The target is an Immunity protein Imm33 domain-containing protein from Actinomycetes.

Target sequence: MTDEDWPLLRKRVFVSRRSHEQGLRPGYVYREHPDDDRDSGWRALVGDETDREVDDPTNVLLQDLGFLLGRWPELRPVLETDPLNGSWAWDQRTGRYSRLPAE

Starting antibody Fv, the first parent, VH (H:) then VL (L:), each numbered sequentially: VH: EVQLVESGGGLVKPGGSLRLSCAASGFNIGDYAMHWVRQAPGKGLEWVSSIGSSEDLPYYADSVKGRFTISRDNSGNSLFLQMNSLRVEDTAVYYCARLAWRFRRKRGGGPKDNWGQGTLVTVSS VL: QSVLTQTPSASGTPGQRVTISCSGSRSDDAIYVEYWFQQFPGAAPQLLIYRGDERPSGVPARFSGSKSDTSASLAISGLRSEDEAHYYCAAYDLFEQRTVFGGGTKVTVL

Co-folded model of the target and the binder:
């Protein structure tokens, strides 16, 4: 299946403003139940956010999920798995995302 | 114990000004987005203004843009709302609030919402 | 401007289930109902539900939220006299960077 045929990639993702504006890799990515049919359910944080940053909606942007994947292709294996409530962290040593234990 | 205490409300004539204050304790006000929410007598809640945590970015409801200014003093742990050109429809109880946001924390933790008890602003000729 | 429309009132007898609804503006707006607040007369609002369906610590399990598209519902099962209050939904509009409250629902226990 090519990226053109992957409907998920046309859906929205909530992305940290720091990732979008500063080019920081999303180091913590998780999926929750989509809000509606336009929402992928994916959320992407840098991973080092303070409590203030996660509680402030001005630190969040909406993006197309495909745009995020185009910027960070290492997300493809993560997005191809589809477990709601799963979370993943960037592992700098392996150059891959690793699934985190359930919260 | 987290507390938010509003002050500065009172009776003012249309066209007048008031400055509301909100003193915070139990947390550092500069670490969180902070909000002003008002409730006219017998009416529902209306969002007025917010100030972001990272860059102190202010946001305003259309009904108050150009007349109200939100600010904070992190050293004094206080939030402010300067209200100019007041109108009768600005009559309300004004709440200072910290509201939870939807992002899931990596380490967990519940949402944190905190409200003051409000301060009454009455705009009457 | 973005608007949240709530059922204006709801009532039930003790032990019954009451459901109140909250809906956003047109579907092309990104308004996601995030919160439900409970407000007793003369008091500040208090958070009851966040992220559409999660309860803070201390909120009884008989309160439950659900959401679909730009709509949300709050259900109170096992209704009690102390549940008589006003209930407000709220959302964050990510395009306009503003919080929106619904008009409120007065719940009456008969």
């Amino acid at each position: 299946m090519t990226d053109e045929d992957w409907p998920l990639l046309r859906k929205r993702v909530f992305v940290s403003r720091r990732s979008h504006e500063q080019g920081l890799r999303p180091g913590y990515v998780y999926r929750e139940h989509p809000d509606d049919d336009r929402d992928s359910g994916w959320r992407a944080l840098v991973g080092d956010e303070t409590d203030r940053e996660v509680d402030d909606p001005t630190n969040v942007l909406l993006q197309d999920l495909g745009f995020l994947l185009g910027r960070w292709p290492e997300l493809r294996p993560v997005l191809e798995t589809d477990p709601l409530n799963g979370s993943w962290a960037w592992d700098q040593r392996t150059g891959r995302y690793s699934r985190l234990p359930a919260e | 114990e987290v507390q938010l205490v509003e002050s500065g409300g009172g009776l003012v004539k249309p066209g007048g000004s008031l400055r509301l204050s909100c003193a915070a304790s139990g947390f550092n006000i500069g670490d969180y987005a902070m909000h002003w929410v008002r409730q006219a007598p017998g009416k529902g809640l209306e969002w007025v203004s917010s100030i972001g945590s990272s860059e102190d970015l202010p946001y305003y409801a259309d009904s108050v843009k150009g007349r109200f200014t939100i600010s904070r003093d992190n050293s004094g742990n206080s939030l402010f709302l300067q209200m100019n050109s007041l109108r009768v429809e600005d009559t309300a109880v004004y709440y200072c609030a910290r509201l939870a946001w939807r992002f899931r924390r990596k380490r967990g933790g519940g949402p944190k919402d905190n409200w003051g008890q409000g301060t009454l602003v009455t705009v009457s000729s | 401007q973005s608007v949240l429309t709530q059922t204006p009132s709801a009532s039930g007898t003790p032990g019954q289930r009451v459901t109140i609804s909250c809906s956003g503006s047109r579907s092309d707006d990104a308004i996601y109902v995030e919160y439900w607040f409970q407000q007793f007369p003369g008091a500040a609002p208090q958070l009851l539900i966040y992220r559409g369906d999660e309860r803070p610590s201390g909120v009884p399990a008989r309160f439950s939220g659900s959401k679909s598209d730009t709509s949300a519902s709050l259900a109170i099962s096992g209704l009690r006299s102390e549940d008589e209050a006003h209930y407000y939904c709220a959302a964050y509009d990510l395009f306009e960077q503003r919080t929106v409250f619904g008009g409120g629902t007065k719940v009456t226990v008969l």

All structures and outcomes here are computed, not measured: each effect comes from comparing how a structure prediction model rates the interface of the variant and that of the parent. Residues without a prefix belong to the target.

## Trial 1: H:Ala33→Ser, H:Arg102→Lys, H:Lys112→Arg

Three heavy-chain substitutions go in together. H:Ala33, in CDR-H1, sits against target Asp56. H:Arg102, in CDR-H3, lies on Phe14 and forms salt bridges with Glu32 and Asp35, though it is also near the like-charged Arg43. H:Lys112, late in CDR-H3, makes only slight contact with Asp51.

This triple substitution, applied to the starting binder, is predicted to yield a looser binder of the target, so the parent stays. None of the three new side chains is placed reliably, so their contacts cannot be read. Two of the swaps keep the positive charge, which suggests that charge alone does not secure this region, but the trial cannot say which substitution costs the most.

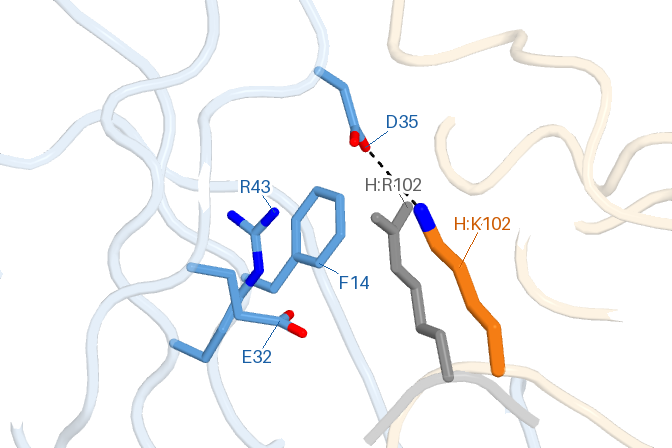
Close-up of H:Arg102→Lys, old side chain gray, new one orange, and target residues Phe14, Glu32, Asp35 and Arg43 blue. In every panel, a dashed line is a polar contact in that particular model; a bond that most other predictions lack is treated as absent in the text.

## Trial 2: H:Trp101→Phe, L:Leu94→Tyr, L:Gln97→Arg

H:Trp101, in CDR-H3, covers target Asp55, Asp56 and Pro57. In CDR-L3, L:Leu94 rests on a nonpolar patch of Phe14, Val60 and Leu62, while L:Gln97 only grazes Pro57, Thr58 and Val60.

Binding with the three substitutions is predicted to improve, and the variant becomes the parent. H:Phe101 and L:Tyr94 touch the same target residues as their predecessors. The clearest new contact is from L:Arg97, whose side chain hydrogen-bonds to the backbone of Val60, despite the like charge of nearby Arg17. That added polar contact may contribute, but the three effects are not separated.

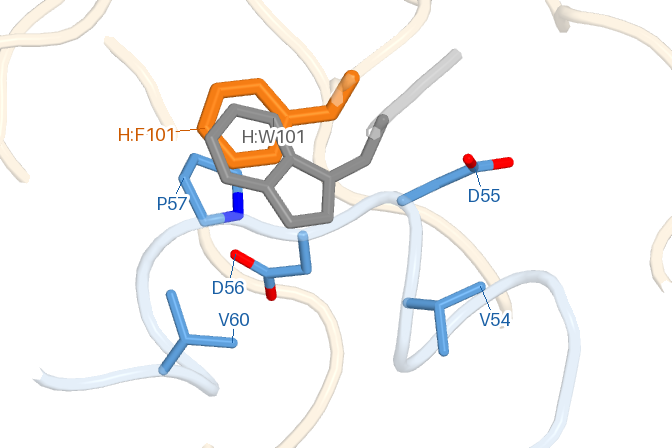
Close-up of H:Trp101→Phe with target residues Val54, Asp55, Asp56, Pro57 and Val60.

## Trial 3: L:Tyr92→Ser

This single substitution is in CDR-L3, where L:Tyr92 lays its ring against target Pro57.

In the L:Tyr92→Ser variant, recognition of the target is predicted to be poorer, and the parent is kept. The serine has no reliable placement. A likely reason is size: serine is too small to replace the surface that an aromatic ring offers to a proline.

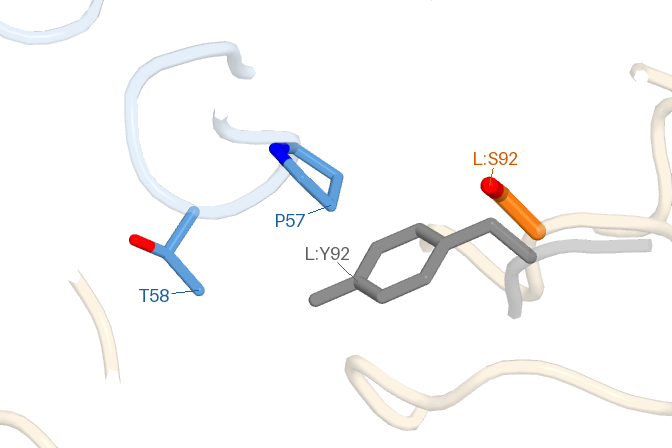
Close-up of L:Tyr92→Ser with target residues Pro57 and Thr58.

## Trial 4: H:Arg102→Asp, L:Arg26→His

H:Arg102 contacts Phe14 and pairs with Asp35 in the parent, again with Arg43 nearby. L:Arg26, in CDR-L1, is close to Arg38, another positive charge.

The way I see it, this pair is a predicted non-event for binding, and the parent does not change. H:Asp102 loses the old contacts and ends up near Asp55, a like charge, while L:His26 finds no lasting partner. Elsewhere, H:Arg105 gains a backbone hydrogen bond to Glu32 and L:Tyr94 reaches Pro57. These gains may offset the lost salt bridge, so the result does not show that either substitution is neutral alone.

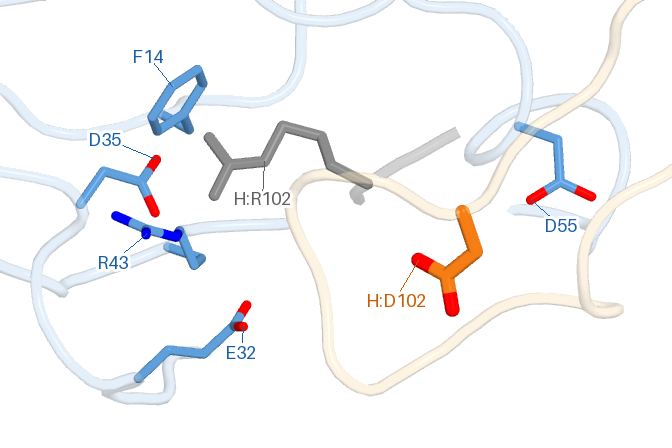
Close-up of H:Arg102→Asp with target residues Phe14, Glu32, Asp35, Arg43 and Asp55.

## Trial 5: H:Ser53→His

H:Ser53, in CDR-H2, hydrogen-bonds to target Asp56 through both its backbone and its side chain.

Affinity annotation (H:Ser53→His): no predicted departure from the parent, which carries on. H:His53 keeps the backbone hydrogen bond to Asp56 and adds contact with Arg52. It loses the side-chain hydrogen bond, and the neighboring H:Ser54 lets go of Asn59. The larger ring probably trades polar contact for surface contact, with little net effect.

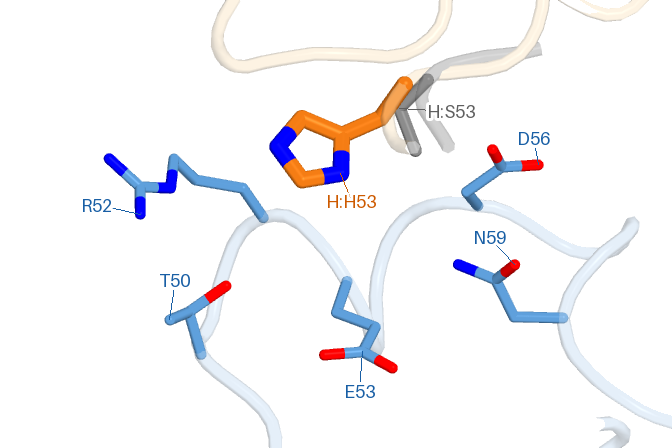
Close-up of H:Ser53→His with target residues Thr50, Arg52, Glu53, Asp56 and Asn59.

## Trial 6: H:Gly108→Ala

H:Gly108 is in CDR-H3 but has no lasting contact with the target.

H:Gly108→Ala, applied to this binder, is predicted to yield a binder equivalent to the parent, which remains in place. The alanine makes no lasting contact either. One added methyl group away from the target would be expected to matter little, and that fits.

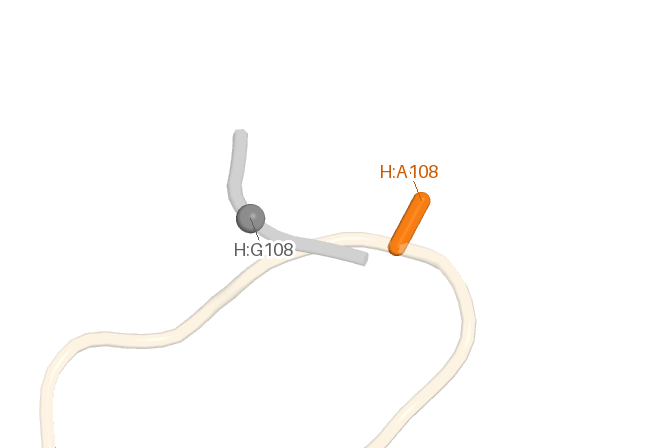
Close-up of H:Gly108→Ala, with the old binder laid onto the new pose and no target residue close enough to draw.

## Trial 7: H:Leu99→Phe

H:Leu99 is at the start of CDR-H3 and just brushes target Asp55.

Binding with H:Leu99→Phe is predicted to improve, and the variant becomes the parent. Yet H:Phe99 itself has no lasting contact with the target. The gains appear on the light chain, where L:Tyr32 now lies on Arg38 and L:Arg97 on Thr58. An indirect effect within the antibody is possible, but the contacts do not explain one.

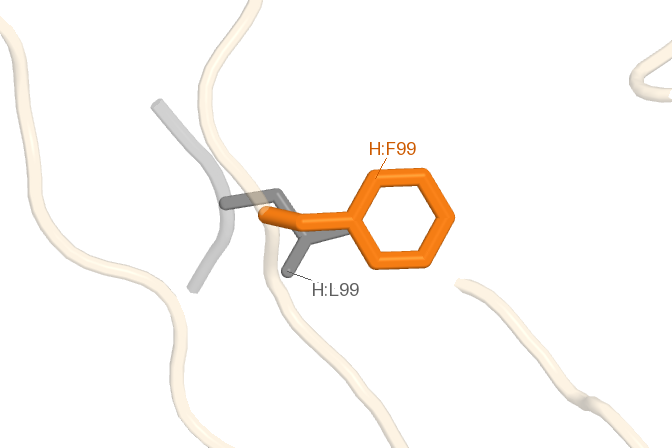
Close-up of H:Leu99→Phe, with no target residue close enough to draw.

## Trial 8: H:Ser54→Arg, H:Arg105→Ile, L:Arg97→Ser

H:Ser54, in CDR-H2, hydrogen-bonds to target Asn59. The side chain of H:Arg105, in CDR-H3, hydrogen-bonds to the backbone of Gly47 and Glu49. That of L:Arg97 does the same with Pro57, Thr58 and Val60.

In the triple variant, recognition of the target is predicted to be poorer, and the parent holds its place. H:Arg54 gains a salt bridge with Glu53 but sits near Arg18, a like charge. H:Ile105 lies on Tyr30 and Val54, and L:Ser97 hydrogen-bonds to Arg17. H:Phe101 also loses its contacts with Asp55 and Asp56. The new contacts seem not to repay the polar ones given up, though the blame cannot be divided among the three.

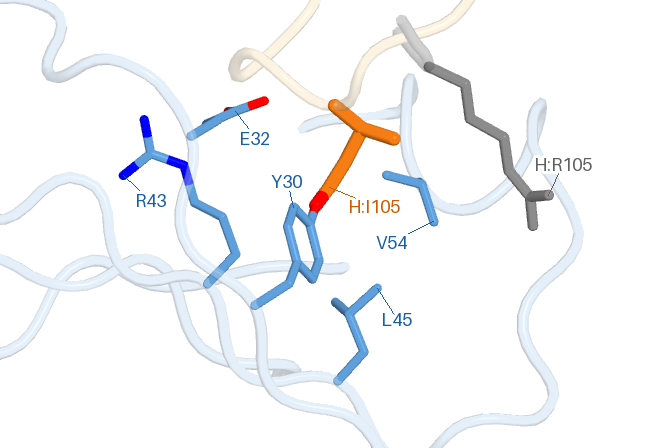
Close-up of H:Arg105→Ile, with the old binder laid onto the new pose and target residues Tyr30, Glu32, Arg43, Leu45 and Val54.

## Trial 9: H:Phe103→Asp

H:Phe103, in CDR-H3, touches Phe14, Arg43, Leu45, Val54 and Val60, a largely nonpolar surface on the target.

The way I see it, H:Phe103→Asp is a predicted loss for binding, and the parent stays. H:Asp103 leaves that whole surface and lies near the like-charged Asp55. H:Arg104 moves onto Phe14, and H:Ser53 gains a hydrogen bond to Asn59, without making up the difference. The probable reason is plain: a small charged side chain is a poor match for a nonpolar patch.

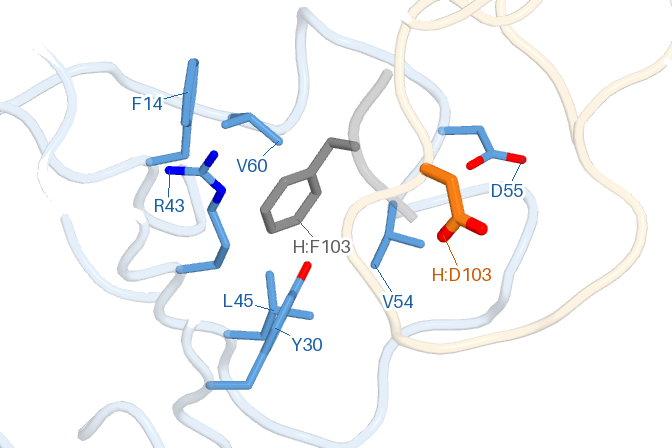
Close-up of H:Phe103→Asp with target residues Phe14, Tyr30, Arg43, Leu45, Val54, Asp55 and Val60.

## Trial 10: L:Ser27→Asp, L:Tyr94→Met, L:Arg97→Val

L:Ser27, in CDR-L1, has no lasting target contact. L:Tyr94 covers Phe14 and Leu62, and L:Arg97 hydrogen-bonds to the backbone of Pro57, Thr58 and Val60 while resting on Thr58.

Affinity annotation (the three light-chain substitutions): a predicted decline from the parent, which is retained. L:Met94 actually touches more of the nonpolar patch, adding Val60 and Leu61, and L:Asp27 still contacts nothing. L:Val97 only grazes Thr58, and its nonpolar side chain cannot form the lost hydrogen bonds. That loss is a plausible cause, not an isolated one.

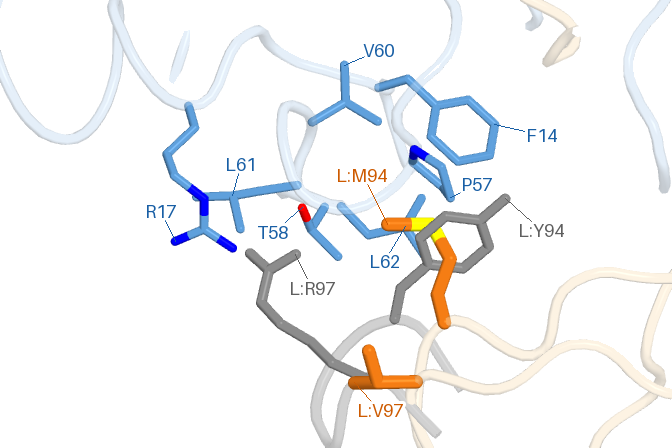
Close-up of L:Tyr94→Met and L:Arg97→Val with target residues Phe14, Arg17, Pro57, Thr58, Val60, Leu61 and Leu62.

## Trial 11: H:Lys106→Arg, L:Val33→Lys

Neither H:Lys106, in CDR-H3, nor L:Val33, in CDR-L1, has a lasting contact with the target in the parent.

This pair, applied to the parent, is predicted to yield a tighter binder of the target, and it is carried forward. H:Arg106 still touches nothing. L:Lys33 forms a salt bridge with Asp35 and lies on Phe14, with Arg43 close by. Placing a positive charge beside an acidic loop is the likeliest benefit, although the pair was only tried together.

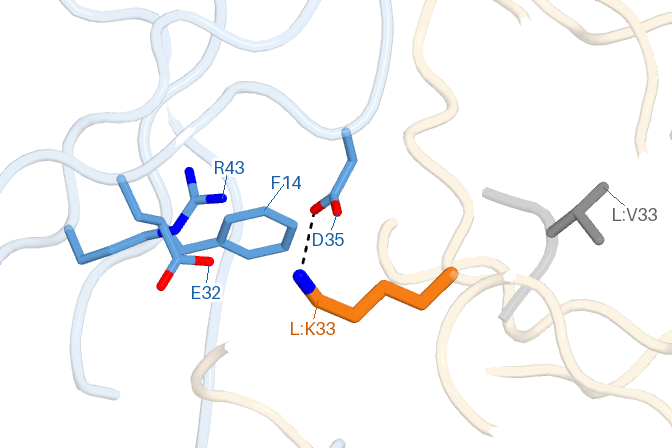
Close-up of L:Val33→Lys with target residues Phe14, Glu32, Asp35 and Arg43.

## Trial 12: H:Ser54→Thr, H:Arg104→Val, L:Lys33→Trp

H:Ser54 hydrogen-bonds to target Asn59, H:Arg104 in CDR-H3 lies on Tyr30, and L:Lys33 holds its salt bridge with Asp35.

Binding with these three substitutions is predicted to worsen by a large margin, and the parent is unchanged. H:Thr54 keeps the hydrogen bond to Asn59. H:Val104 only grazes Tyr30 and Glu32, and L:Trp33 has no lasting contact at all. Losing the positive charge opposite Asp35 probably hurts, but H:Arg104→Val may share the cost.

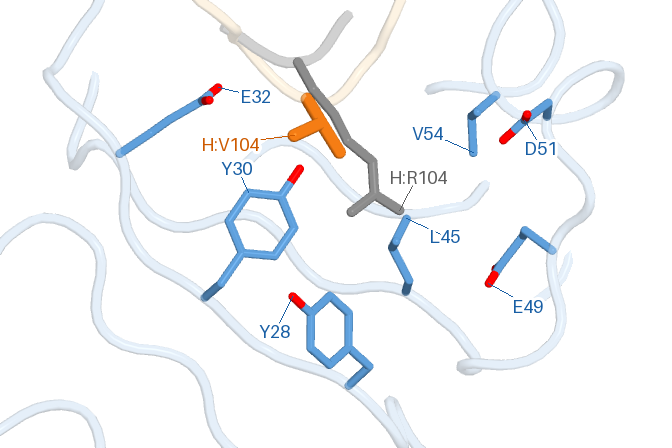
Close-up of H:Arg104→Val with target residues Tyr28, Tyr30, Glu32, Leu45, Glu49, Asp51 and Val54.

## Trial 13: H:Tyr32→Phe, L:Asp29→Tyr

H:Tyr32, in CDR-H1, rests on target Arg52. L:Asp29, in CDR-L1, forms a salt bridge with Arg12.

In the double variant, recognition of the target is predicted to be intact, no better and no worse, and the parent remains. H:Phe32 has only a light touch on Arg52. L:Tyr29 gives up the salt bridge, while its backbone hydrogen-bonds to Arg38. Other contacts shift both ways, including a lost salt bridge between L:Arg26 and Asp36, so gains and losses may simply balance.

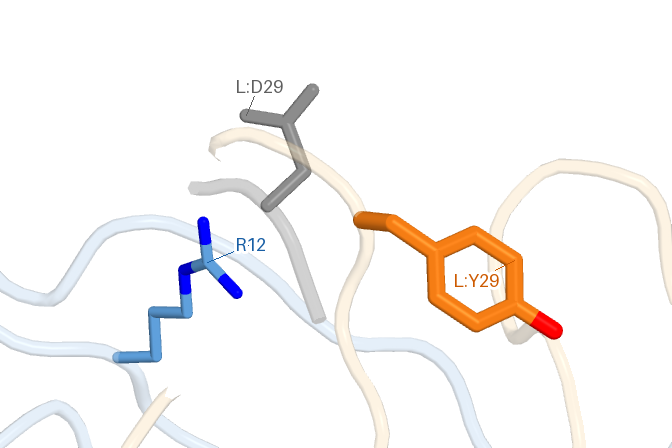
Close-up of L:Asp29→Tyr with target residue Arg12.

## Trial 14: H:Phe103→Leu, L:Gly52→Ala, L:Arg97→Gln

H:Phe103 covers Phe14, Arg43, Val54 and Val60, and its backbone hydrogen-bonds to Asp55. L:Gly52, in CDR-L2, has no lasting target contact. L:Arg97 hydrogen-bonds to the backbone of Pro57 and Val60.

The way I see it, this trio is a predicted non-event for binding, and the parent stands. H:Leu103 still covers Phe14, Val54 and Val60, which may be why this nonpolar swap is tolerated. L:Ala52 remains without contact, and L:Gln97 drops both hydrogen bonds, barely meeting Leu61.

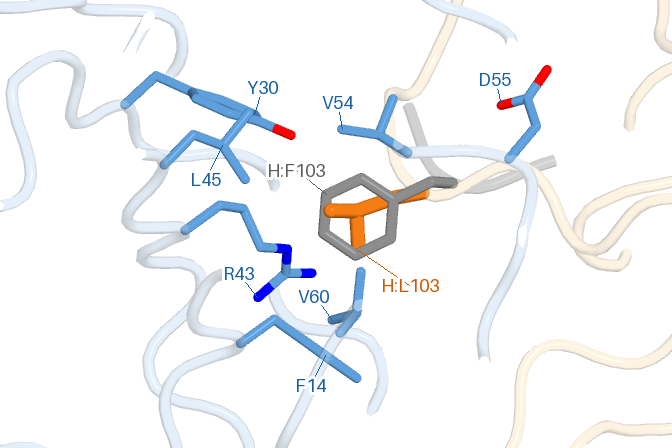
Close-up of H:Phe103→Leu with target residues Phe14, Tyr30, Arg43, Leu45, Val54, Asp55 and Val60.

## Trial 15: H:Arg105→Glu, L:Asp29→Asn

H:Arg105 forms a salt bridge with target Asp35, lies on Glu32 and hydrogen-bonds to it through its backbone. L:Asp29 forms a salt bridge with Arg12.

Affinity annotation (H:Arg105→Glu with L:Asp29→Asn): a predicted improvement over the parent, whose place the variant takes. H:Glu105 keeps the backbone hydrogen bond and adds side-chain hydrogen bonds to His33, despite the like charge of Glu32. L:Asn29 replaces its salt bridge with a hydrogen bond to Arg12. H:Arg102 now forms a salt bridge with Asp55. The new polar contacts with His33 may help, but the two substitutions are not tested apart.

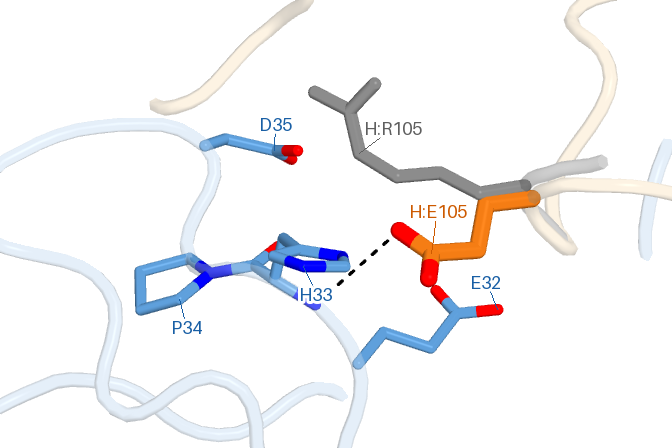
Close-up of H:Arg105→Glu with target residues Glu32, His33, Pro34 and Asp35.

## Trial 16: H:Phe103→Tyr, L:Ser27→Asn, L:Asn29→Gln

H:Phe103 again covers Phe14, Arg43, Val54 and Val60. L:Ser27 hydrogen-bonds to Arg38 through its backbone, and L:Asn29 hydrogen-bonds to Arg12.

This triple substitution, applied to the parent, is predicted to yield a far looser binder of the target, and the parent is kept. H:Tyr103 barely meets Tyr30, Glu32 and Val54, and H:Glu105 loses its contacts with His33. L:Asn27 only grazes Arg38, while L:Gln29 rests on Arg12. The added hydroxyl may suit the nonpolar patch poorly, though the light-chain substitutions could also contribute.

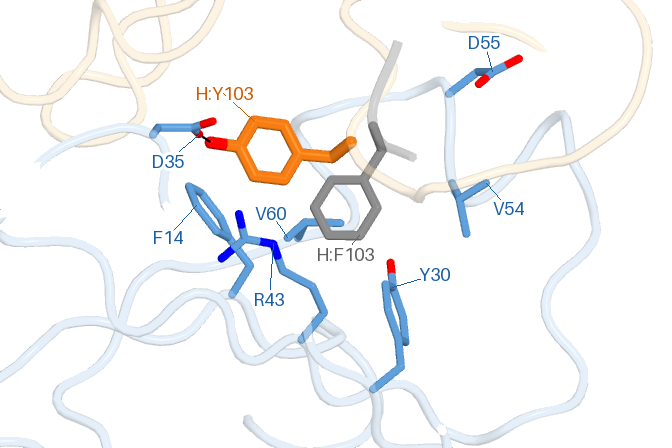
Close-up of H:Phe103→Tyr with target residues Phe14, Tyr30, Asp35, Arg43, Val54, Asp55 and Val60.

## Final design

The overall best is the variant from Trial 15, predicted to be far better than the starting antibody, with a confidently modelled interface.

Final antibody Fv, VH then VL: VH: EVQLVESGGGLVKPGGSLRLSCAASGFNIGDYAMHWVRQAPGKGLEWVSSIGSSEDLPYYADSVKGRFTISRDNSGNSLFLQMNSLRVEDTAVYYCARFAFRFRERRGGGPKDNWGQGTLVTVSS VL: QSVLTQTPSASGTPGQRVTISCSGSRSDNAIYKEYWFQQFPGAAPQLLIYRGDERPSGVPARFSGSKSDTSASLAISGLRSEDEAHYYCAAYDYFERRTVFGGGTKVTVL

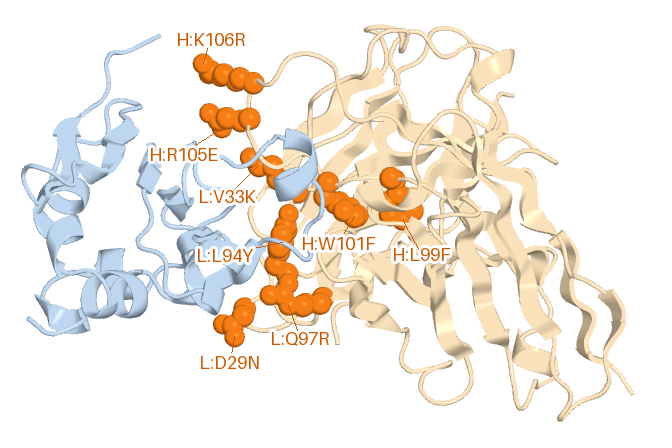
The whole final complex, target pale blue and binder pale orange, with side chains that differ from the start as orange spheres.

## What this target wants from a binder

The predictions favor a nonpolar side chain at H:103, facing Phe14, Val54 and Val60. Phenylalanine is the reference there. Aspartate alone is worse, leucine is tolerated in company, and tyrosine appears only in a much poorer combination. L:92 favors an aromatic ring against Pro57, since serine alone is worse. Tyrosine at L:94 serves the neighboring patch, but its own share is unproven.

The acidic loop around Asp35 appears to reward a positive charge at L:33, where lysine arrives with a gain and tryptophan with a large loss, both in combinations. Positive charge is not a general rule, however. H:105 does best with glutamate, beside His33, and H:102 accepts aspartate in a pair that breaks even. At L:97, arginine comes in with a gain, and serine and valine with losses, yet glutamine is tolerated, all in combinations.

In CDR-H2, small polar residues at H:53 and H:54 reach Asp56 and Asn59, though histidine at H:53 costs nothing overall. At L:29, asparagine belongs to the best design, but tyrosine breaks even, so the need there is loose. H:Phe99 helps on its own without a contact that explains it.

What to avoid, as far as the predictions go, is charge on the nonpolar patch, loss of the ring at L:92, and giving up the lysine at L:33 for a bulky aromatic.